# An antibody Fv against a DUF4828 domain protein

The surface covered by this antibody fragment was a patch of loops and neighboring strands on a DUF4828 domain-containing protein from Pediococcus claussenii. It offered exposed backbone, hydrophobic side chains and charged groups. All structures and binding outcomes here were computed, and none was measured.

Target sequence: MHIISIEGVLHMVWRRISLNKLFSENRTEEAPEPVSPFFYAGTWVYQDNSTNRKHQFEIQPNYDVYLDKQLIKTQVESVTPSRLILIDNFGFKIVIRTNGRSPISIFDEANDETYAIIDSL

Starting binder: VH: EVQLVESGGGLVQPDGSLRLSCAVSGYSITSYVFWNWIRQAPGKGLEWVASVDYEGDADYNPSVKGRITISRDDSKNTFYLQMNSLRAEDTAVYYCARDGDGEPPGLLIVWGQGTLVTVSS VL: DIQLTQSPSSLSASVGDRVTITCRASQSISNVGVNYLNWYQQKPGKAPKLLIYAASYLQSGVPSRFSGSGSGTDFTLTISSLQPEDFATYYCQQYRRGSLTFGQGTKVEIK

The predicted pose of the binder on its target:
């Protein structure tokens, strides 16, 4: 027997609930510097070397993302001066890295490909 | 607070050399930012001279390329402008400035006080 | 490269006057609804001080009499009621990947 349950623990985890919570200690994670909504914003051009085609990756100030003018549904996981991490509908990451001033590459986990940003519009 | 302090300016002969320093305090020069030199000739406007990123990659204004080198020494939290083959038109106040770090692109919030370079004619 | 042209190059004004300075870019500096244009104030012997970023946003600590507007290639800095401390030179500045460019400046003098 067991449970769970319901109970105290319960449930789960349910489920999933840690037990030394947390009156004192709901934590702050690392405290990144605030990132301006204009930092990642832009239309970033990359080339897929396997097809020789250029693509436009547009990032809006609200972090809506368009690939070749088509909206891609994503959720923002993390925003720092070094990278922007988005999660697509299938749970794969899209990671935009910067040089401290602007985006320089896009990693698409779903395709396991990293694309260099070669221009901005 | 973050402070940038230029030094190394002074009177120099034409075709001479001079090295300017920008000492940074209250902030690490290895952060995800760009470090810039901006100059201003007497009675004239502002002109971007050079930038160096956190990895040591440098960009230069075409007007000074080949004569001017920007560099940095992470152990001293200092970056430099080496100026060679100096000409009368290089007479200016030289400022150091920072941009990046999640702020809007190219935004120069933190400036040094400037150091005067005079190339005698 | 993108060139920035300010107008006028200088002006004389009295305390309380409304002052308007324009900045024109040789090509658009707008993208995704963001205008990559900044305004700085510089007093003699001092480093430039940021006033406005992204064309229309006030930097922290800047008085509300300063405002910016514009998009694309045409931008304006306005001082609604000039104060004694506002006599200075004003610069527009843009950034597009790979370069930083300043306008030639507009000197605002006391009449």
């Amino acid at each position: 027997m067991h449970i769970i349950s319901i109970e105290g623990v319960l449930h789960m985890v349910w489920r999933r609930i840690s037990l030394n919570k947390l009156f004192s200690e709901n934590r702050t994670e690392e405290a990144p510097e605030p990132v301006s909504p204009f930092f990642y914003a832009g239309t970033w051009v990359y080339q897929d070397n396997s097809t020789n085609r250029k693509h436009q990756f547009e990032i809006q100030p609200n972090y809506d993302v368009y690939l070749d003018k088509q909206l891609i549904k994503t959720q923002v996981e993390s925003v720092t001066p070094s990278r922007l991490i988005l999660i697509d509908n299938f749970g794969f990451k899209i990671v935009i890295r910067t040089n401290g001033r602007s985006p320089i590459s896009i990693f698409d986990e779903a395709n396991d490909e990293t694309y260099a940003i070669i221009d901005s519009l | 607070e973050v402070q940038l302090v230029e030094s190394g300016g002074g009177l120099v002969q034409p075709d001479g050399s001079l090295r300017l320093s920008c000492a940074v305090s209250g902030y690490s020069i290895t952060s995800y930012v760009f470090w810039n030199w901006i100059r201003q000739a007497p009675g004239k406007g502002l002109e971007w001279v050079a930038s160096v990123d956190y990895e040591g990659d440098a960009d230069y204004n075409p007007s000074v390329k080949g004569r001017i080198t920007i560099s940095r020494d992470d152990s001293k939290n200092t970056f430099y402008l080496q100026m060679n083959s100096l000409r009368a038109e290089d007479t200016a106040v030289y400022y150091c400035a920072r941009d990046g770090d999640g702020e809007p692109p190219g935004l120069l919030i933190v400036w040094g006080q400037g150091t005067l370079v005079t190339v005698s004619s | 490269d993108i060139q920035l042209t300010q107008s006028p190059s200088s002006l004389s004004a009295s305390v309380g006057d409304r002052v308007t300075i324009t900045c024109r870019a040789s090509q658009s500096i707008s993208n995704v609804g963001v205008n990559y244009l900044n305004w700085y104030q510089q007093k003699p012997g001092k480093a430039p001080k940021l006033l406005i970023y992204a064309a229309s946003y006030l930097q922290s600590g800047v008085p509300s009499r300063f405002s910016g507007s514009g998009s694309g290639t045409d931008f304006t800095l306005t001082i609604s009621s000039l104060q004694p401390e506002d006599f200075a030179t004003y610069y527009c500045q843009q950034y597009r990947r790979g370069s930083l460019t300043f306008g030639q400046g507009t000197k605002v003098e006391i009449k």

Binder residues are marked HC (heavy chain) or LC (light chain), and unmarked residues belong to the target. Numbering is sequential along each chain. Each mutant was built on and compared with the parent sequence, meaning the best design up to that point.

## The strands around G42 and the loop around R101

The first swap was V to L at LC position 32, in CDR-L1, where valine packed against A41, G42 and E58. With leucine in the binder, predicted affinity fell sharply. No reliable bound structure emerged, and the parent sequence was kept. Valine lay against very small residues, close to the target's backbone, so there was probably little room for a longer side chain.

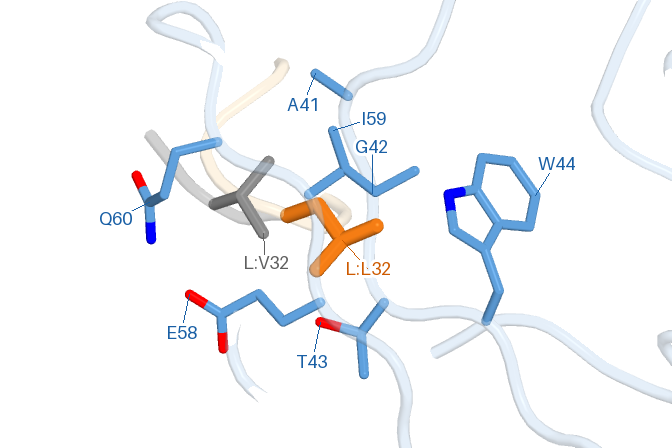
V to L at LC position 32 near A41, G42 and E58, with the old side chain gray, the new one orange and target residues blue. Each close-up shows one of several predicted models, with close polar atoms joined by dashes; the discussion ignores those that don't recur across predictions.

The next mutant combined N to D at HC position 36 with Y to L at HC position 54. The asparagine had hydrogen-bonded to R101, and the tyrosine had rested on N99. Modelled engagement of the target waned greatly, leaving no dependable pose, and both swaps were dropped. Aspartate might seem a natural partner for arginine, but its effect could not be separated from the loss of the ring.

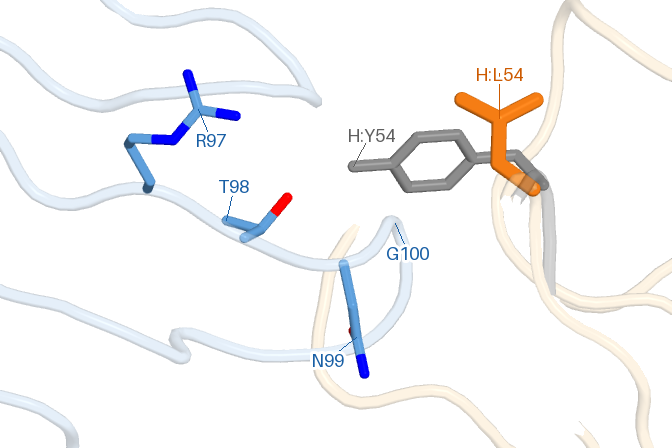
Y to L at HC position 54, beside N99 and G100.

Y to S at LC position 53 came with Y to L at LC position 95. The former tyrosine, in the framework, had no consistent target contact, while the latter, in CDR-L3, packed on R101. The pair weakened predicted binding severely, gave no convincing complex and was discarded. Aromatic faces suit arginine's flat, charged end, which may explain the loss, though the framework swap could also have disturbed nearby loops.

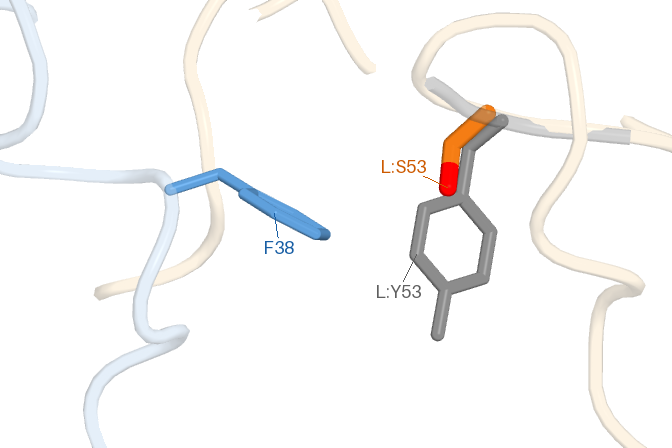
Y to S at LC position 53, shown with F38.

## The S82 patch and the C-terminal tail

Another mutant carried Y to D at HC position 32 and R to M at LC position 97. The tyrosine, in CDR-H1, lay on S82 and G100, and the arginine only grazed D119 and S120. Introducing both gave much looser predicted binding and no trustworthy pose, so the parent sequence stood. Placing a charge at a packing site and removing one near D119 were both plausible costs.

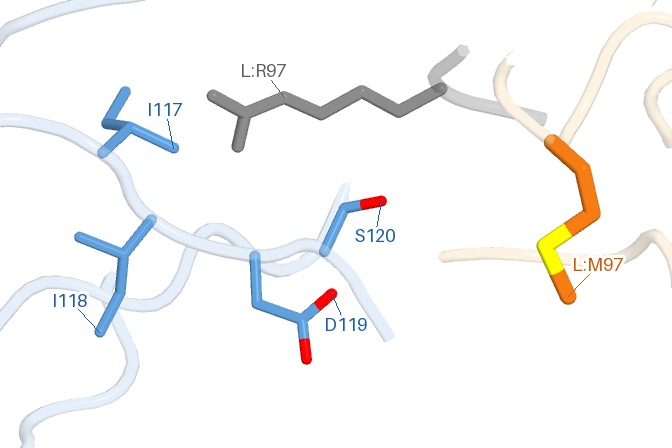
R to M at LC position 97, near D119 and S120.

Y to W at HC position 32 was then paired with R to L at LC position 96, where arginine packed on L121. The computed effect on binding was strongly detrimental. The mutant could not be placed with confidence and was set aside. Tryptophan may have been too bulky beside S82 and G100, but neither swap was tested alone.

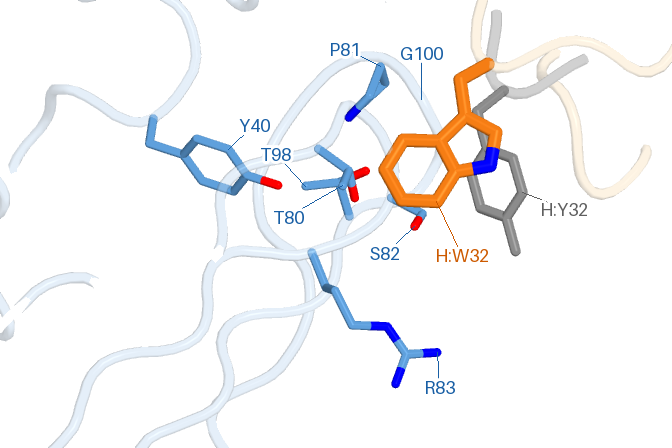
Y to W at HC position 32, near P81, S82 and G100.

Y to L at that same HC position 32 came with D to Y at HC position 101, in CDR-H3, where the aspartate's backbone hydrogen-bonded to that of G100. With these swaps, predicted affinity rose, and the mutant became the parent sequence. HC L32 packed on S82, N99 and G100, while HC Y101 kept the backbone bond and lay against P81. Aromatic rings pack well on proline, so better nonpolar coverage was a likely reason, with the credit belonging to the pair.

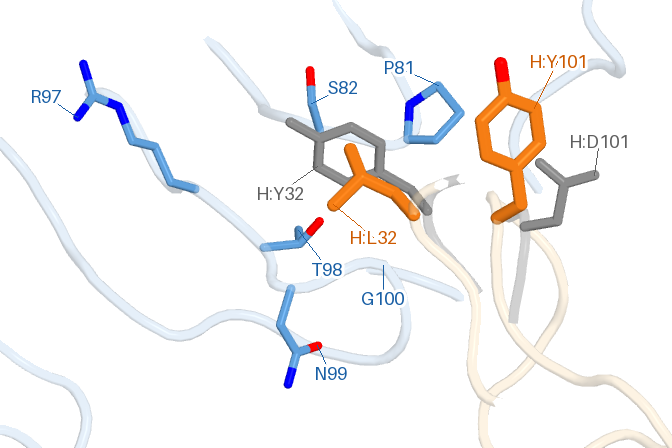
Y to L at HC position 32 and D to Y at HC position 101, around P81, S82, N99 and G100.

## CDR-H3 and the surrounding loops

D to E at HC position 99 altered a residue that formed a salt bridge with R101. Predicted engagement intensified greatly, and the swap was carried forward. Glutamate kept the bridge, HC D59 formed another to R101, and HC P105 packed against the same arginine. The hydrogen bonds from HC N36 to R101 and from HC Y101 to G100 disappeared. The extra methylene probably let R101 settle where both acids could reach it, outweighing those losses.

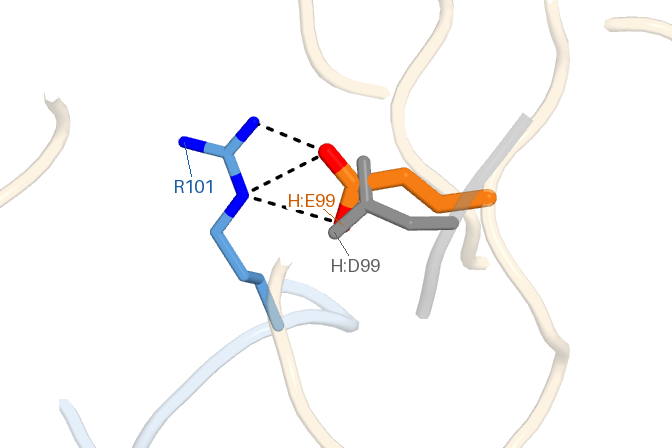
D to E at HC position 99, facing R101.

G to F at HC position 102 was combined with V to M at LC position 34. The glycine made a backbone hydrogen bond with S36, and the valine packed on F38 and P61. Together the swaps weakened modelled binding drastically, yielded no reliable pose and were dropped. Glycine allows close backbone approaches that a ring could block, although methionine might equally have crowded F38.

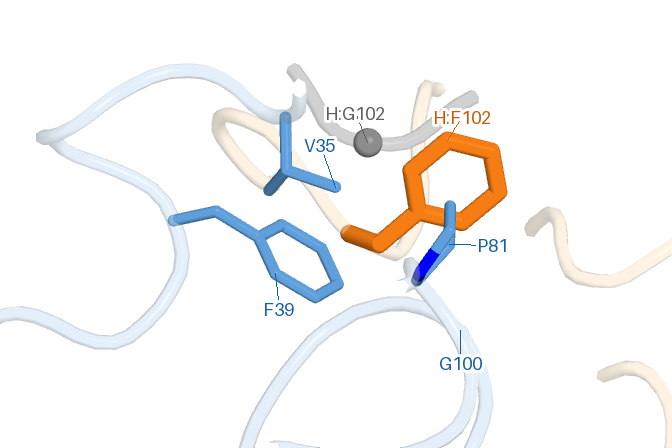
G to F at HC position 102, near V35, F39 and P81.

G to Y at LC position 98 replaced a CDR-L3 residue that only brushed R101. Predicted binding was looser, and the parent sequence was retained. The tyrosine packed on H11 and hydrogen-bonded to D119, so its contacts did not explain the decline. The loop may have needed glycine's flexibility.

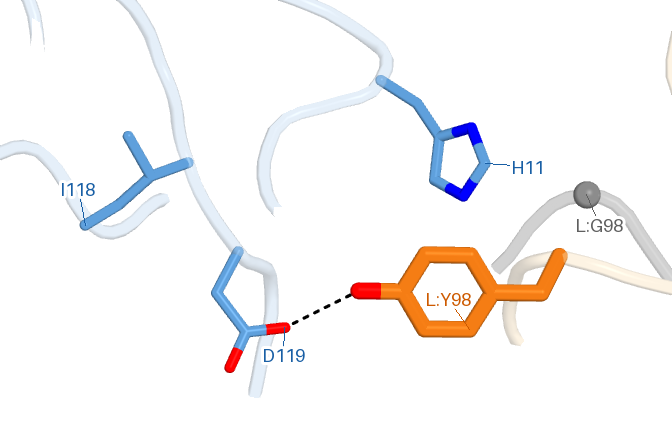
G to Y at LC position 98, with H11, I118 and D119.

F to P at HC position 34 came with L to Q at HC position 107. The phenylalanine spanned N99, G100 and R101, whereas the leucine had no lasting target contact. The predicted effect on binding was highly detrimental, and neither swap was kept. Proline packed only on R101, glutamine skimmed R15, and the binder shifted. HC N36, HC D53 and HC Y54 gained contacts around N99 to R101, but HC L32 left N99 and G100, and HC P104 left S36. Replacing a broad ring with a backbone-constraining proline may have unseated CDR-H1, though the glutamine could have contributed.

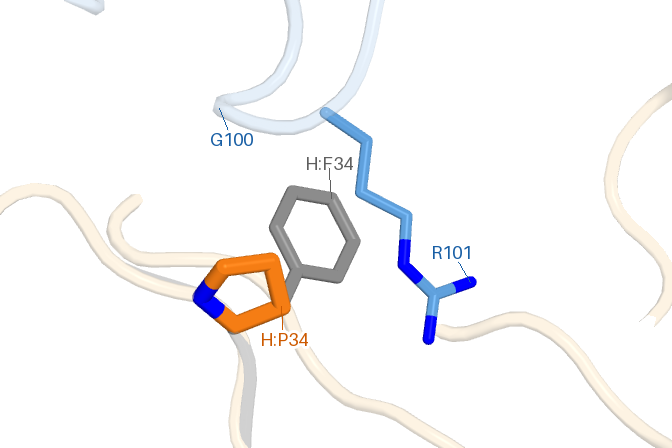
F to P at HC position 34, beside G100 and R101.

E to L at HC position 99 was paired with V to H at LC position 32, changing a salt-bridge partner of R101 and the valine lying on A41, G42 and E58. With both in the binder, computed affinity fell steeply. No credible complex formed, and the parent sequence stayed. Either swap could have been responsible, since leucine cannot pair with a charge and histidine, like leucine earlier, enlarged LC position 32.

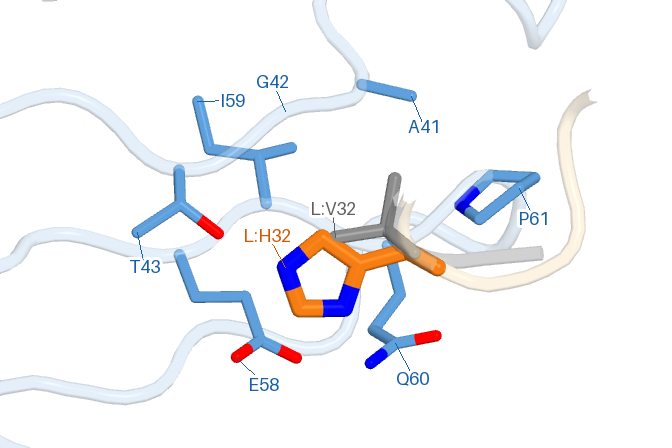
V to H at LC position 32, near A41, G42, E58 and P61.

## The backbone from P34 to A41

This mutant joined E to Q at HC position 103 with Y to R at LC position 36. The glutamate lightly touched S36 and F39, and the tyrosine hydrogen-bonded to the backbone of A41. Modelled engagement intensified, making this the new parent sequence. HC Q103 bonded to the backbone of P34 and LC R36 to that of F38 and A41, while LC R96 lost a bond to the backbone of L121. Both new side chains are good hydrogen-bond donors, which likely suited the exposed carbonyls, but their separate contributions were unknown.

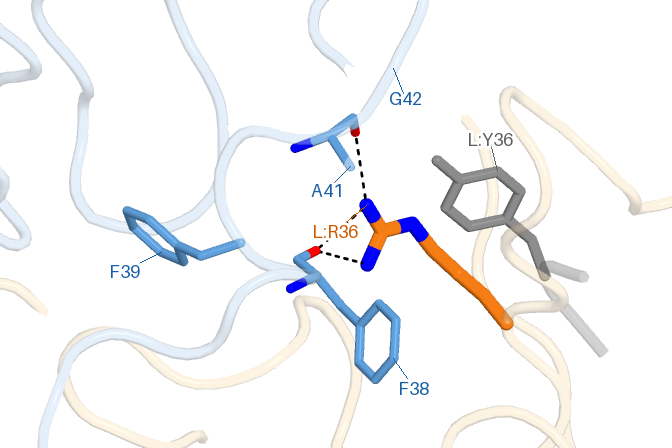
Y to R at LC position 36, alongside F38, F39, A41 and G42.

## The rim of the R101 site

Y to W at LC position 95 enlarged a ring that packed on R101. It left predicted binding about unchanged and was not adopted. Tryptophan reached W44 and S102 as well as R101, but LC R97 gave up its salt bridge with D119 and its bond to the backbone of S120, moving to I117 and I118. The gains and losses seemingly cancelled.

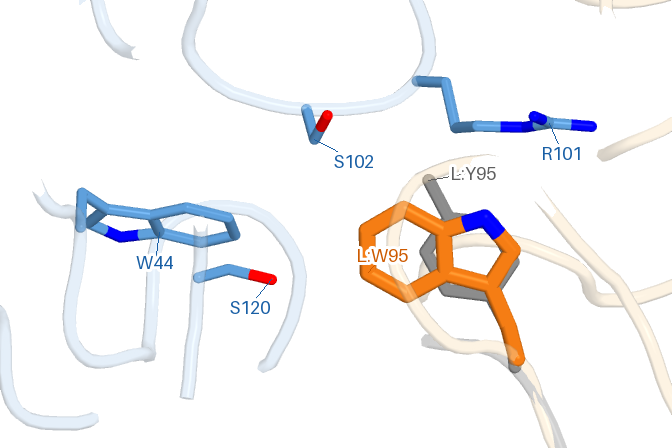
Y to W at LC position 95, among W44, R101 and S102.

L to F at HC position 32 replaced a leucine that by then covered P81, S82, N99 and G100. Predicted binding stayed roughly steady, so leucine remained. Phenylalanine kept those contacts and added T98, suggesting that either hydrophobic side chain covered the patch adequately.

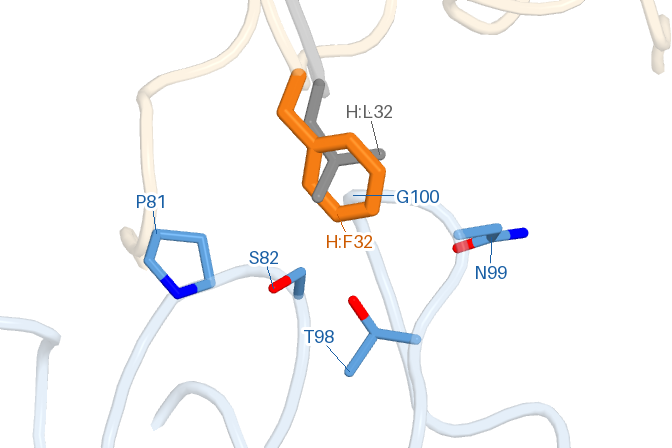
L to F at HC position 32, against P81, S82 and T98 to G100.

D to W at HC position 59 came with R to W at LC position 96. The aspartate was salt-bridged to R101, and the arginine by then only skimmed L121. The computed effect on binding was about neutral, and the parent sequence was kept. HC W59 merely grazed N99, LC W96 lightly touched S120 and L121, and LC N31 lost its hydrogen bond to T43. The contacts did not explain this tolerance, though HC E99 may have been enough to satisfy R101.

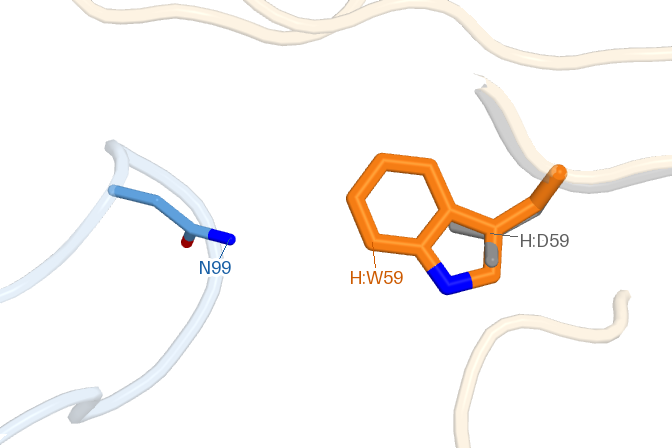
D to W at HC position 59, near N99.

## The complete interface

The best design overall carried HC L32, HC E99, HC Y101, HC Q103 and LC R36. It was predicted to bind far better than the starting binder, with a confidently modelled interface.

Final binder: VH: EVQLVESGGGLVQPDGSLRLSCAVSGYSITSLVFWNWIRQAPGKGLEWVASVDYEGDADYNPSVKGRITISRDDSKNTFYLQMNSLRAEDTAVYYCAREGYGQPPGLLIVWGQGTLVTVSS VL: DIQLTQSPSSLSASVGDRVTITCRASQSISNVGVNRLNWYQQKPGKAPKLLIYAASYLQSGVPSRFSGSGSGTDFTLTISSLQPEDFATYYCQQYRRGSLTFGQGTKVEIK

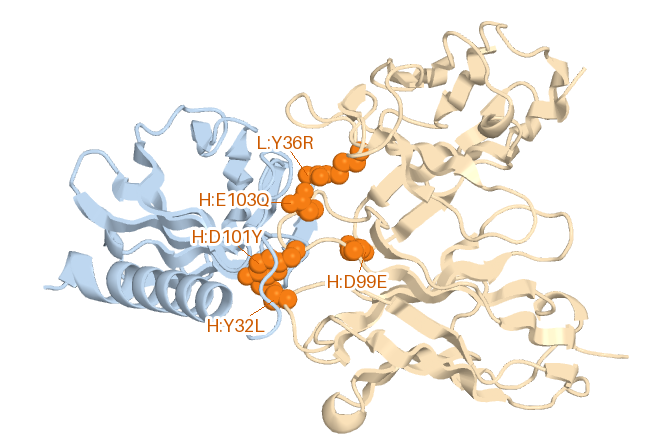
The whole final complex, with the target pale blue, the binder pale orange and side chains that differ from the start as orange spheres.

The predictions favored an interface centered on R101, with glutamate at HC position 99, aromatic side chains at HC position 34 and LC position 95, and support from HC S51, HC P105 and the apparently replaceable HC D59. The patch from P81 to G100 suited leucine or phenylalanine at HC position 32, alongside tyrosine at HC position 101. The backbone from P34 to A41 suited donors at HC position 103 and LC position 36. HC P104, LC V34, LC A54 and LC Y57 covered F38, and LC R97 paired with D119.

The clearest things to avoid, by these predictions, were lengthening LC V32 and putting a bulky ring in place of LC G98. Removing the acid at HC position 99, enlarging HC G102 and placing proline at HC position 34 also looked risky, though each was tried only alongside another swap.